Picture a patch of protein surface that asks for two things at once. Along one helix run greasy side chains, two leucines and an isoleucine, which want to be covered and kept from water. Around them sit an arginine, an aspartate and a glutamate, and beside them lies a strand whose backbone can hydrogen-bond with a partner. A binder has to cover the grease without stranding the charges. The target is a DUF1450 domain-containing protein from Bacillaceae, and the binder is a nanobody.

Nothing here was measured: the structures were modelled, and each outcome rests on a model's score for the interface, not on an assay.

The target chain reads: MRVNRIECCLINRLNGSDELLSSLEEKENVRIETFNCIGNCLICSTKFHTILNGNRYVADTPDELKKLIVSNL
The starting nanobody reads: QVQLQESGGGLVQAGGSLRLSCTTSGLISLINAVSWFRQAPGEEREFVGAIIVSDGYTDYADSVKGRFTISRDNAKNTFYLQMNSLKTEDTAVYYCAAVILDRSRRDRLYFYWGQGTQVTVSS

In silico complex, binder last:
């Protein structure tokens, strides 16, 4: 099985994405890599975003972001 | 390993200002971020804002953006939450947390919490 790589920003995790990312790591053969910034800092302040296997996904809520991640694993 | 103590809470009128302090001690070199959270009675704990220790980058929840500012003192063991233009909706117990990112444990986050300080905003 491949390991899916998710890059995220620390403040998004604190603002609500940590719980969803931790749950994905347990279930989906996912590795989380956390940075101070993953680019596009204005998005970090208003939306939730990750880079999954090199592709950026953005959503208004952690639940919407989770759906995007799961559908593209 | 990290201890935190909040202070500076109290009663303030709507439109007023208040500054909270968060003093850290222990293994403070391990801290990646200091974050403020708040909790009103019957509600879940809500993210307020955070400062990244390594570069001073700050960001905030939408509900407080433009009104609250996080800063750090020159001695580097105390963090502040400056709260301006306070509203009755800001009434809550405010917590600071030290956030440690453990890269050896697959980027697991560890939180060390203070005991909280009450902020009450009257109309």
């Amino acid at each position: 099985m491949r390991v899916n790589r998710i890059e995220c920003c620390l403040i998004n995790r604190l603002n609500g994405s940590d719980e969803l990312l931790s749950s994905l790591e347990e279930k989906e053969n996912v590795r989380i890599e956390t940075f101070n910034c993953i680019g596009n800092c204005l998005i970090c302040s208003t939306k939730f975003h990750t880079i999954l296997n090199g592709n950026r996904y953005v959503a208004d809520t952690p639940d919407e972001l989770k759906k995007l991640i799961v559908s593209n694993l | 390993q990290v201890q935190l103590q909040e202070s500076g809470g109290g009663l303030v009128q709507a439109g007023g200002s208040l500054r909270l302090s968060c003093t850290t001690s222990g293994l403070i070199s391990l801290i990646n971020a200091v974050s403020w959270f708040r909790q009103a009675p019957g509600e879940e704990r809500e993210f307020v804002g955070a400062i990244i220790v390594s570069d001073g980058y700050t960001d905030y929840a939408d509900s407080v953006k433009g009104r609250f500012t996080i800063s750090r003192d020159n001695a580097k063991n105390t963090f502040y939450l400056q709260m301006n233009s306070l509203k009755t909706e800001d009434t809550a117990v405010y917590y600071c947390a030290a956030v440690i990112l453990d890269r050896s444990r697959r980027d697991r986050l560890y939180f060390y919490w203070g005991q909280g300080t009450q902020v009450t905003v009257s109309s």

Numbers simply count along each chain, not by an antibody scheme. In the starting model, the binder's I52, Y57 and D59 in CDR2 covered the target's I11, while D59 and the framework's K65 hydrogen-bonded to the backbone of the target's S45. From CDR3, V99 and F111 lay against the target's L14, L109 reached the target's L10, R13 and D18, and D107 held the target's R13 and T34. Substitutions were tried on the best design so far, which I'll call the current lead.

The first step was I52L+D55G+L101F, two changes in CDR2 and one in CDR3. With the binder carrying all three, its predicted affinity for the target fell, and the start remained the current lead. I52 had covered the target's L10 and I11, L101 had rested on the target's T34, and D55 had only grazed the target's N36. The new side chains weren't placed with confidence, so the contacts can't say which change hurt.

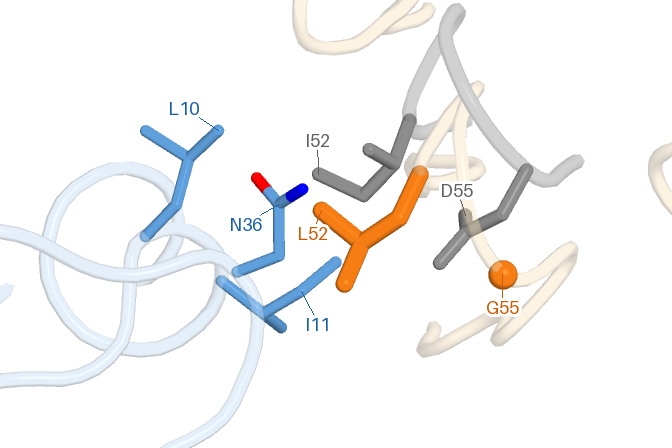
Close-up of I52L and D55G near the target's L10, I11 and N36, with the old side chains gray, the new ones orange and the target's residues blue. Dashes in these pictures mark polar contacts in a single prediction; a bond that most other predictions lack is treated as absent in the text.

Next came R106K+L109Y, both in CDR3. Following this pair, the modelled complex showed impaired binding, and the lead didn't change. R106 had made only slight contact with the target's E25 and I32, whereas L109 had been buried against L10, R13 and D18. Lysine keeps arginine's positive charge; tyrosine swaps a compact greasy side chain for a larger one with a polar hydroxyl. That swap may have suited the pocket poorly, but the new pose was too uncertain to settle it.

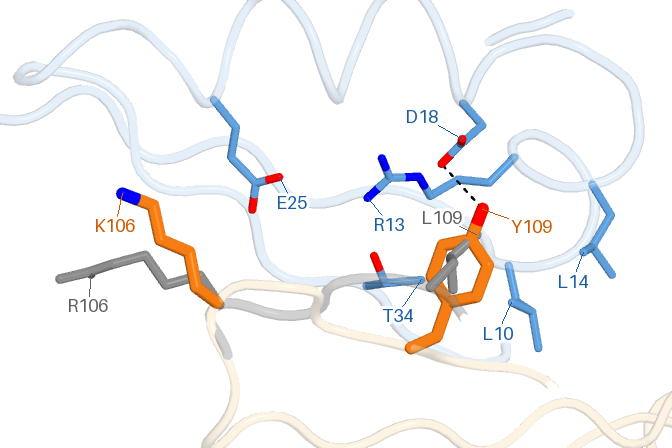
Close-up of R106K and L109Y, with the target's L10, R13, L14, D18, E25 and T34.

The third step paired Y57W in CDR2 with L109K in CDR3: Y57W+L109K. Taken together, they appeared to disfavor binding strongly in the model, and the lead held. Y57 had covered the target's I11. At 109, lysine put a positive charge where leucine had touched both greasy L10 and the like-charged R13 of the target. That is a plausible source of trouble, though D18 is also nearby and neither new side chain had a trustworthy position.

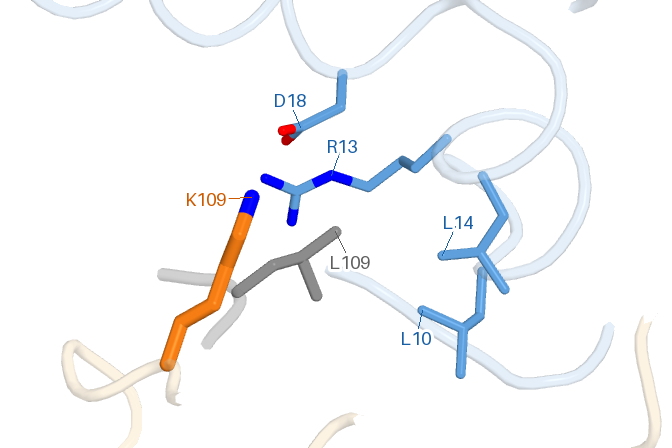
Close-up of L109K, laid onto the earlier design's pose, with the target's L10, R13, L14 and D18.

Then D59I+L109Y, again one change in each of those loops. In silico, the pair lowered expected affinity by a large margin, and it was set aside. D59 had touched the target's I11 and S45 and hydrogen-bonded to the backbone of S45. Isoleucine can still cover grease, but its side chain cannot make that hydrogen bond. Tyrosine was back at 109, too, so the blame can't be divided, and the model gave no firm view of either newcomer.

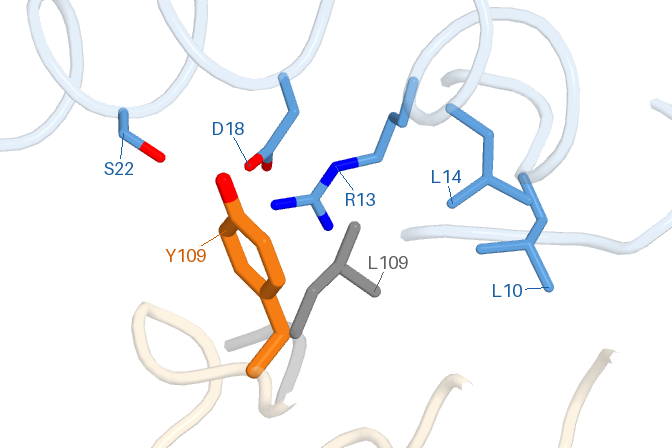
Close-up of L109Y, laid onto the earlier design's pose, with the target's L10, R13, L14, D18 and S22.

The fifth step was T58W+F111V, in CDR2 and CDR3. With both on board, the binder's predicted affinity held steady, so the lead wasn't replaced. W58 did no more than T58 had, just brushing the target's I11. V111, smaller than phenylalanine, lost the contact with the target's L14. Elsewhere, the binder's D55 gained a hydrogen bond to the target's N36, and Y57 settled on the target's C41. Those gains may have offset the loss.

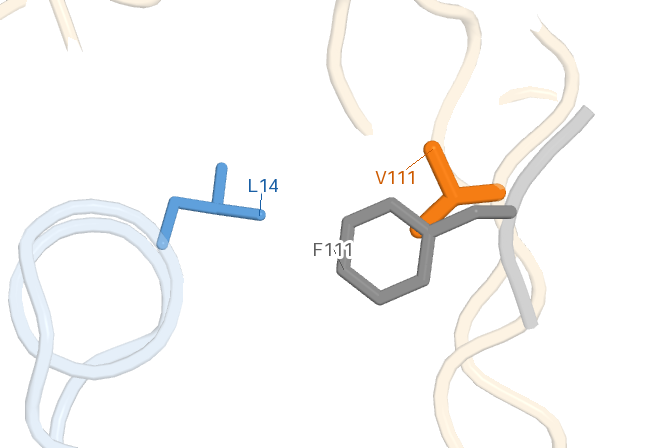
Close-up of F111V beside the target's L14.

The next step stayed in CDR3: R106N+F111W. Following it, the modelled complex showed much improved binding, and this design became the current lead. N106 hydrogen-bonded to the target's E25 and to the backbone of V30 and I32, and rested on E25 and R31, where R106 had made only glancing contact. W111 kept the greasy contact with L14 and added a hydrogen bond to D18. D55 also bonded to N36, while D107 lost its packing against T34. Both substitutions gained polar contacts, so the credit has to be shared.

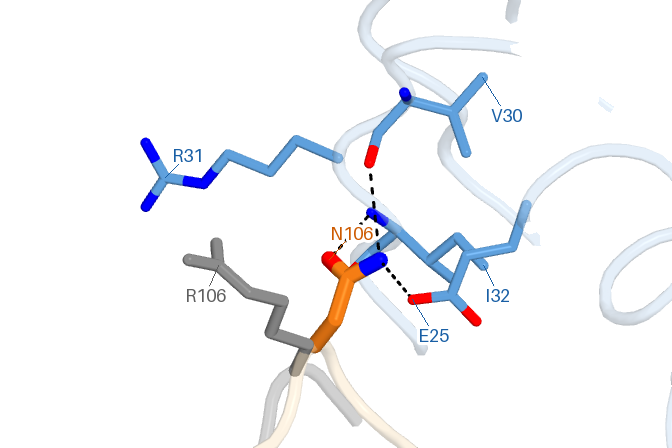
Close-up of R106N, with the target's E25, V30, R31 and I32.

On that new lead, the step was S35D+D59P+L109I, spread over all three CDRs. Together they appeared to disfavor binding in the model, and the lead stayed. D35 did touch the target's L14, which S35 had barely reached. But P59 kept I11 and gave up S45, and I109 kept R13 and gave up L10 and D18. Isoleucine is as greasy as leucine but branches differently, so shape may have mattered at 109.

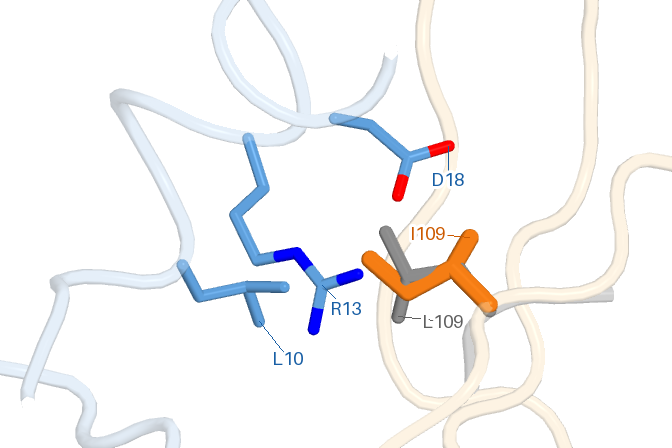
Close-up of L109I, with the target's L10, R13 and D18.

I52V+L101R followed, one change in CDR2 and one in CDR3. In silico, they lowered expected affinity, and the lead was kept. V52, one carbon shorter, still covered the target's L10 and I11 but no longer touched N36. R101 exchanged its packing on T34 for a hydrogen bond to T34's backbone, while the neighboring binder residue R103 lost its own bond to that same backbone. The new bond seems to have replaced an old one rather than added to it.

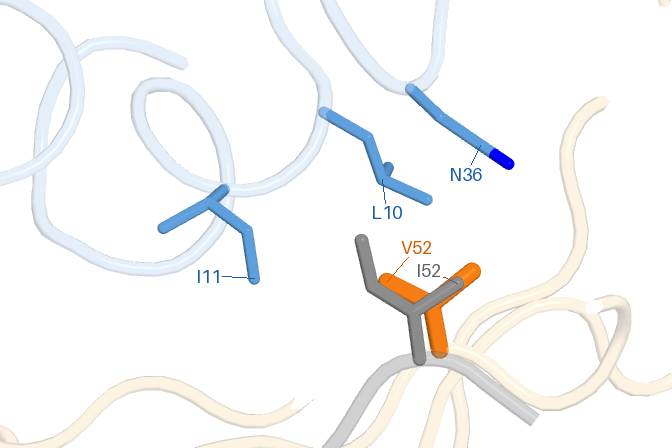
Close-up of I52V, with the target's L10, I11 and N36.

Then came D55G+D59Q+L109I. With these three, the binder's predicted affinity fell, and the lead survived. Glycine has no side chain to hydrogen-bond with, so D55's bond to the target's N36 disappeared. Q59 kept the contacts with I11 and S45, and I109 kept R13 and D18 but lost L10. The missing bond and the thinner greasy contact both fit the decline, though neither was tested alone.

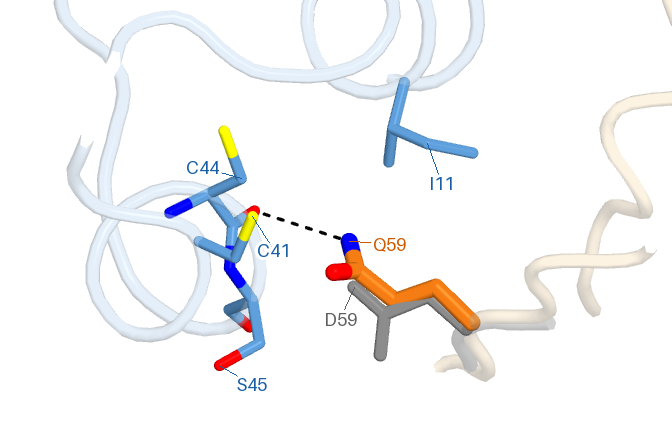
Close-up of D59Q, with the target's I11, C41, C44 and S45.

The tenth step was D55E+R103L+L109I. Following it, the modelled complex showed badly impaired binding, and nothing was carried forward. D55 had bonded to the target's N36, R103 to the backbone of T34, and L109 had covered L10, R13 and D18. Leucine at 103 cannot make the hydrogen bond that arginine's side chain made. Glutamate keeps aspartate's charge but is longer. None of the three was confidently positioned, so this is chemistry, not a reading of the new contacts.

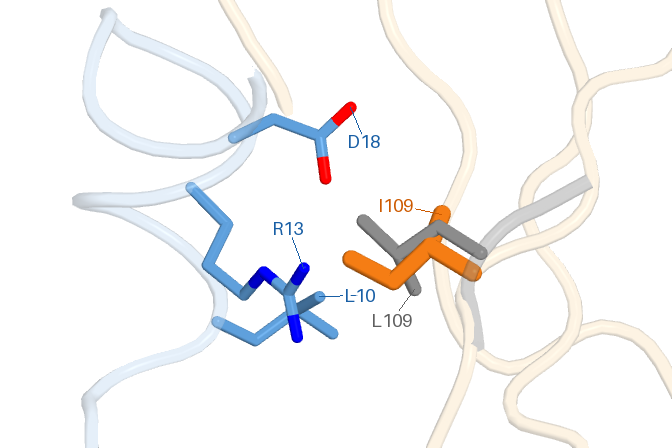
Close-up of L109I from the step with D55E and R103L, with the target's L10, R13 and D18.

Three CDR2 positions changed next: D55N+Y57D+D59Q. Taken together, they appeared neutral for binding in the model, so the lead didn't move. N55 only skimmed the target's N36, and D57 lost Y57's cover over I11. I52 also came away from N36. Against that, Q59 kept I11 and S45 and added hydrogen bonds to the backbone of C44 and S45. Those new bonds may have paid for the losses.

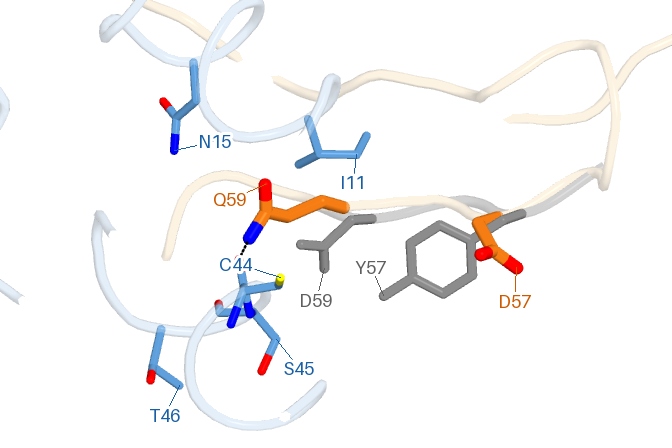
Close-up of Y57D and D59Q, with the target's I11, N15, C44, S45 and T46.

The step after that was S35G+Y57N+D59S, in CDR1 and CDR2. In silico, it raised expected affinity, and this design became the new lead. The contacts at the changed positions don't obviously explain it: G35 still barely met the target's L14, N57 no longer touched I11, and S59 kept I11 but not S45. The visible gain was next door, where the binder's A33 now lay against L10 and L14. Perhaps less bulk in these loops allowed that, but no single substitution can claim it.

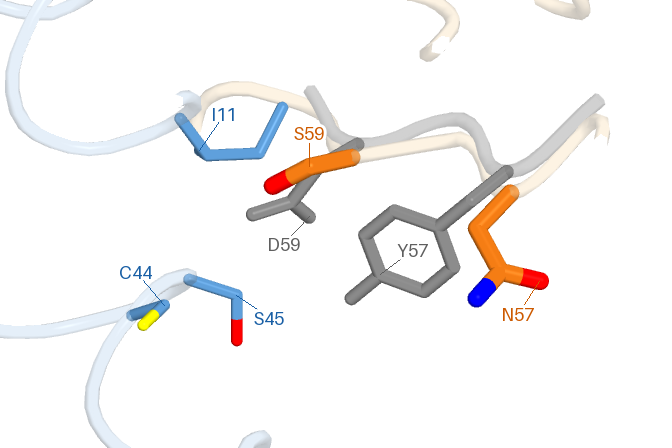
Close-up of Y57N and D59S, with the target's I11, C44 and S45.

From this lead, the step was S59K+V99T+D107N. With all three, the binder's predicted affinity fell steeply, and the lead stood. S59 had covered I11 and V99 had covered L14, both greasy. D107 had been far busier: its backbone bonded to R13, and its side chain to T34 and T34's backbone, while it also rested on I32 and E33. Asparagine lacks aspartate's negative charge, which may matter so near R13, but the new side chains were not reliably placed.

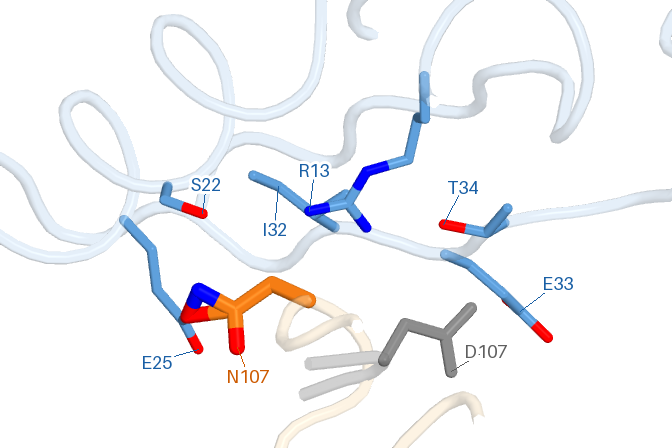
Close-up of D107N, with the target's R13, S22, E25, I32, E33 and T34.

Next, A50Y+L101V+R108H. Following this trio, the modelled complex showed severely impaired binding, and the lead was kept. On paper there were gains: Y50 covered L14 and hydrogen-bonded to the backbone of L14 and N15, and H108 bonded to E25. But V101 gave up T34, the framework's F47 came off L14, A33 lost L10, and I52 lost N36. The larger tyrosine may have pushed its neighbors aside.

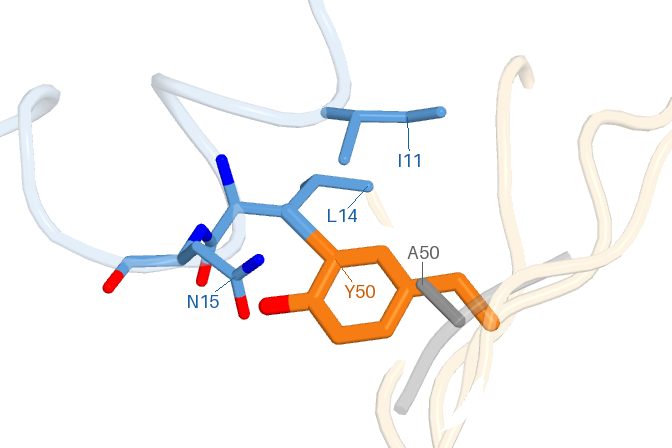
Close-up of A50Y, with the target's I11, L14 and N15.

A33H+N106I+D107L came next, in CDR1 and CDR3. Taken together, they appeared to disfavor binding strongly in the model, and the lead remained. A33 had sat on L10 and L14, N106 had bonded to E25 and to the backbone of V30 and I32, and D107 had held R13 and T34. Isoleucine and leucine have no polar group in their side chains to replace those side-chain bonds. That probably contributed, although the new arrangement was not modelled with confidence.

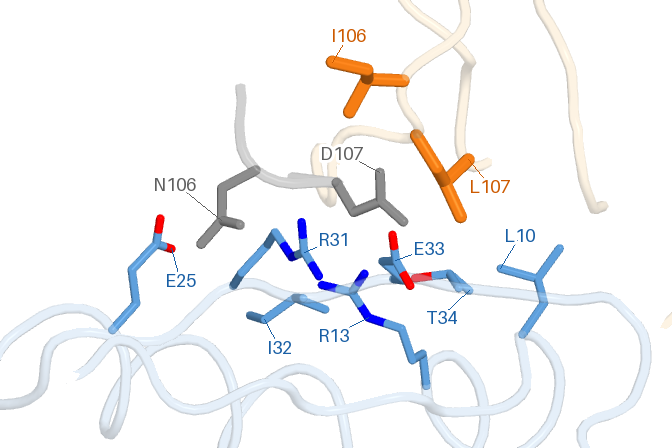
Close-up of N106I and D107L, laid onto the earlier design's pose, with the target's L10, R13, E25, R31, I32, E33 and T34.

Then D55K+R103N+D107N. In silico, this lowered expected affinity by a wide margin, and the lead was retained. N103 still bonded to the backbone of T34, and N107 kept nearly all of D107's contacts, even adding a bond to the backbone of I32. The losses lay elsewhere: K55 let go of N36, A33 left L14, and N106 lost its bonds to E25 and to V30's backbone. A count of contacts at 107 would have missed this; the loss of negative charge there and at 55 may be part of it.

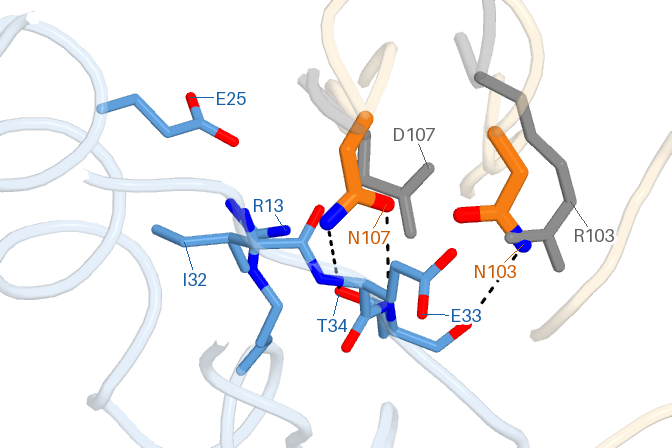
Close-up of R103N and D107N, with the target's R13, E25, I32, E33 and T34.

The following step was G35S+N106R+D107S. With these aboard, the binder's predicted affinity fell, and the lead held. R106 moved its bonding to T34 and abandoned E25, R31, V30 and I32. S107 kept its backbone bond to R13 and gained one to E25, but lost both bonds to T34. D55 also released N36, and the binder's R105 came close to the target's R31, where like charges should repel.

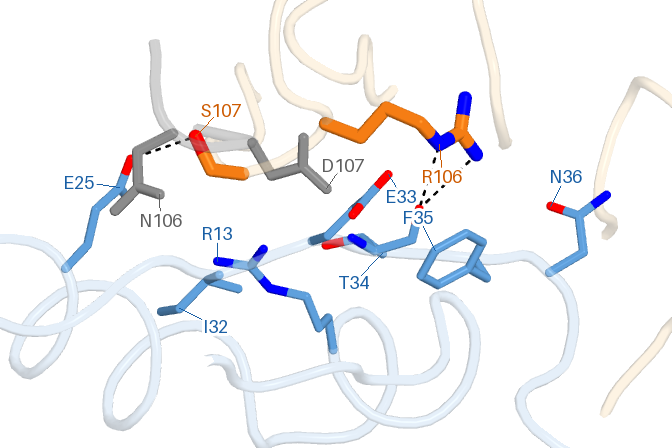
Close-up of N106R and D107S, with the old binder laid onto the new pose and the target's R13, E25, I32, E33, T34, F35 and N36.

S59D+N106R brought back the starting residues at both positions. Following it, the modelled complex showed impaired binding, and the lead was unchanged. D59 regained S45, with hydrogen bonds to its side chain and backbone, and still covered I11. R106 kept only a bond to V30's backbone, losing E25, R31 and I32. The gain at 59 evidently didn't make up the difference, which suggests N106 was worth keeping in this setting.

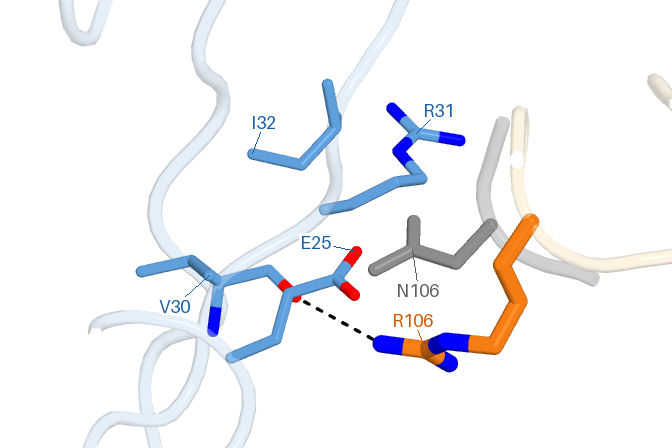
Close-up of N106R, with the target's E25, V30, R31 and I32.

Then came S54A+D107S, in CDR2 and CDR3. Taken together, they appeared to disfavor binding strongly in the model, and the lead stayed where it was. Alanine has no hydroxyl, so S54's hydrogen bond to N36 was lost, and D55's went with it. S107 kept its backbone bond to R13 and bonded to the backbone of I32, but again lost T34. Both ends of the interface had lost polar contacts, so the drop can't be pinned on either.

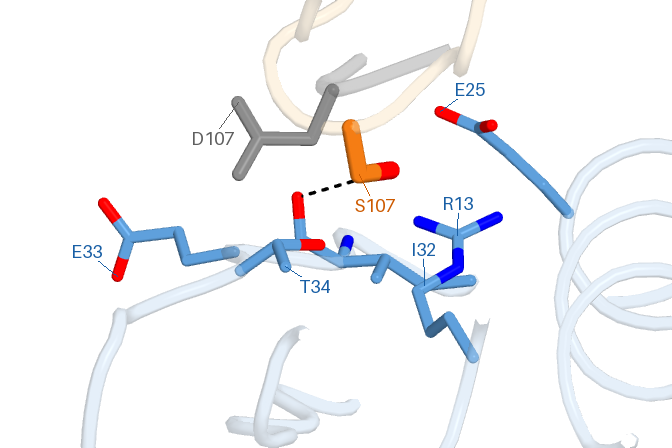
Close-up of D107S, with the target's R13, E25, I32, E33 and T34.

That was the last step. The overall best was the lead set by S35G+Y57N+D59S, built on R106N+F111W. It was predicted to bind far better than the start, with moderate confidence in its modelled interface.

The final nanobody reads: QVQLQESGGGLVQAGGSLRLSCTTSGLISLINAVGWFRQAPGEEREFVGAIIVSDGNTSYADSVKGRFTISRDNAKNTFYLQMNSLKTEDTAVYYCAAVILDRSRNDRLYWYWGQGTQVTVSS

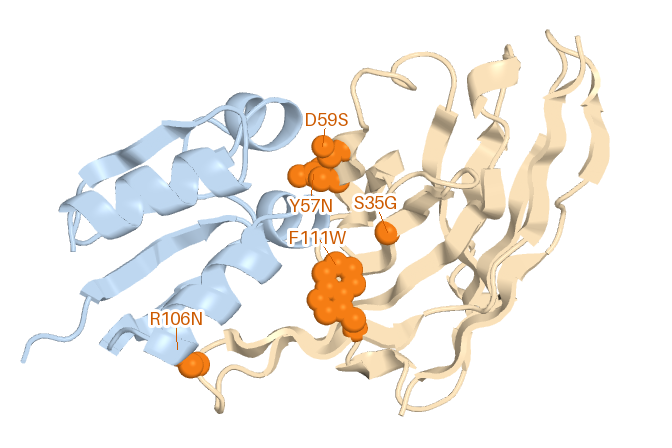
The whole final complex, with the target pale blue, the binder pale orange and the side chains that differ from the start as orange spheres.

So what does this target want from a binder, as far as the predictions go? Over the greasy helix, they favor snug, nonpolar cover: I52 on I11, V99 on L14, and L109 across L10, R13 and D18. Tyrosine, lysine and isoleucine at 109 all appeared in steps that lost ground, though always in company. At 111, an aromatic that can also hydrogen-bond looks best: tryptophan came with the large gain, while valine came with no change.

Along the strand, position 106 favors a short polar side chain. Asparagine reached E25 and the backbone of V30 and I32; lysine, arginine and isoleucine all came in losing steps. Position 107 favors aspartate, since asparagine, serine and leucine each came with losses, even when many contacts survived. R103's bond to T34's backbone looks worth keeping, but its replacements were never tested alone.

Near N36, S54 and D55 offer hydrogen bonds. Glycine, glutamate and lysine at 55 came with losses, yet asparagine came with no change, so the need there is less certain. At 57 and 59, small polar residues were tolerated or better: N57 and S59 belong to the best design, even though they touch less than what they replaced. Bulk is riskier, as tyrosine at 50 and tryptophan at 57 both came with large drops.

The predictions favor keeping the greasy core compact, matching the strand with short polar groups, and avoiding stray positive charge or extra bulk. They also warn against judging a substitution by its own new contacts alone, because several losses showed up in its neighbors.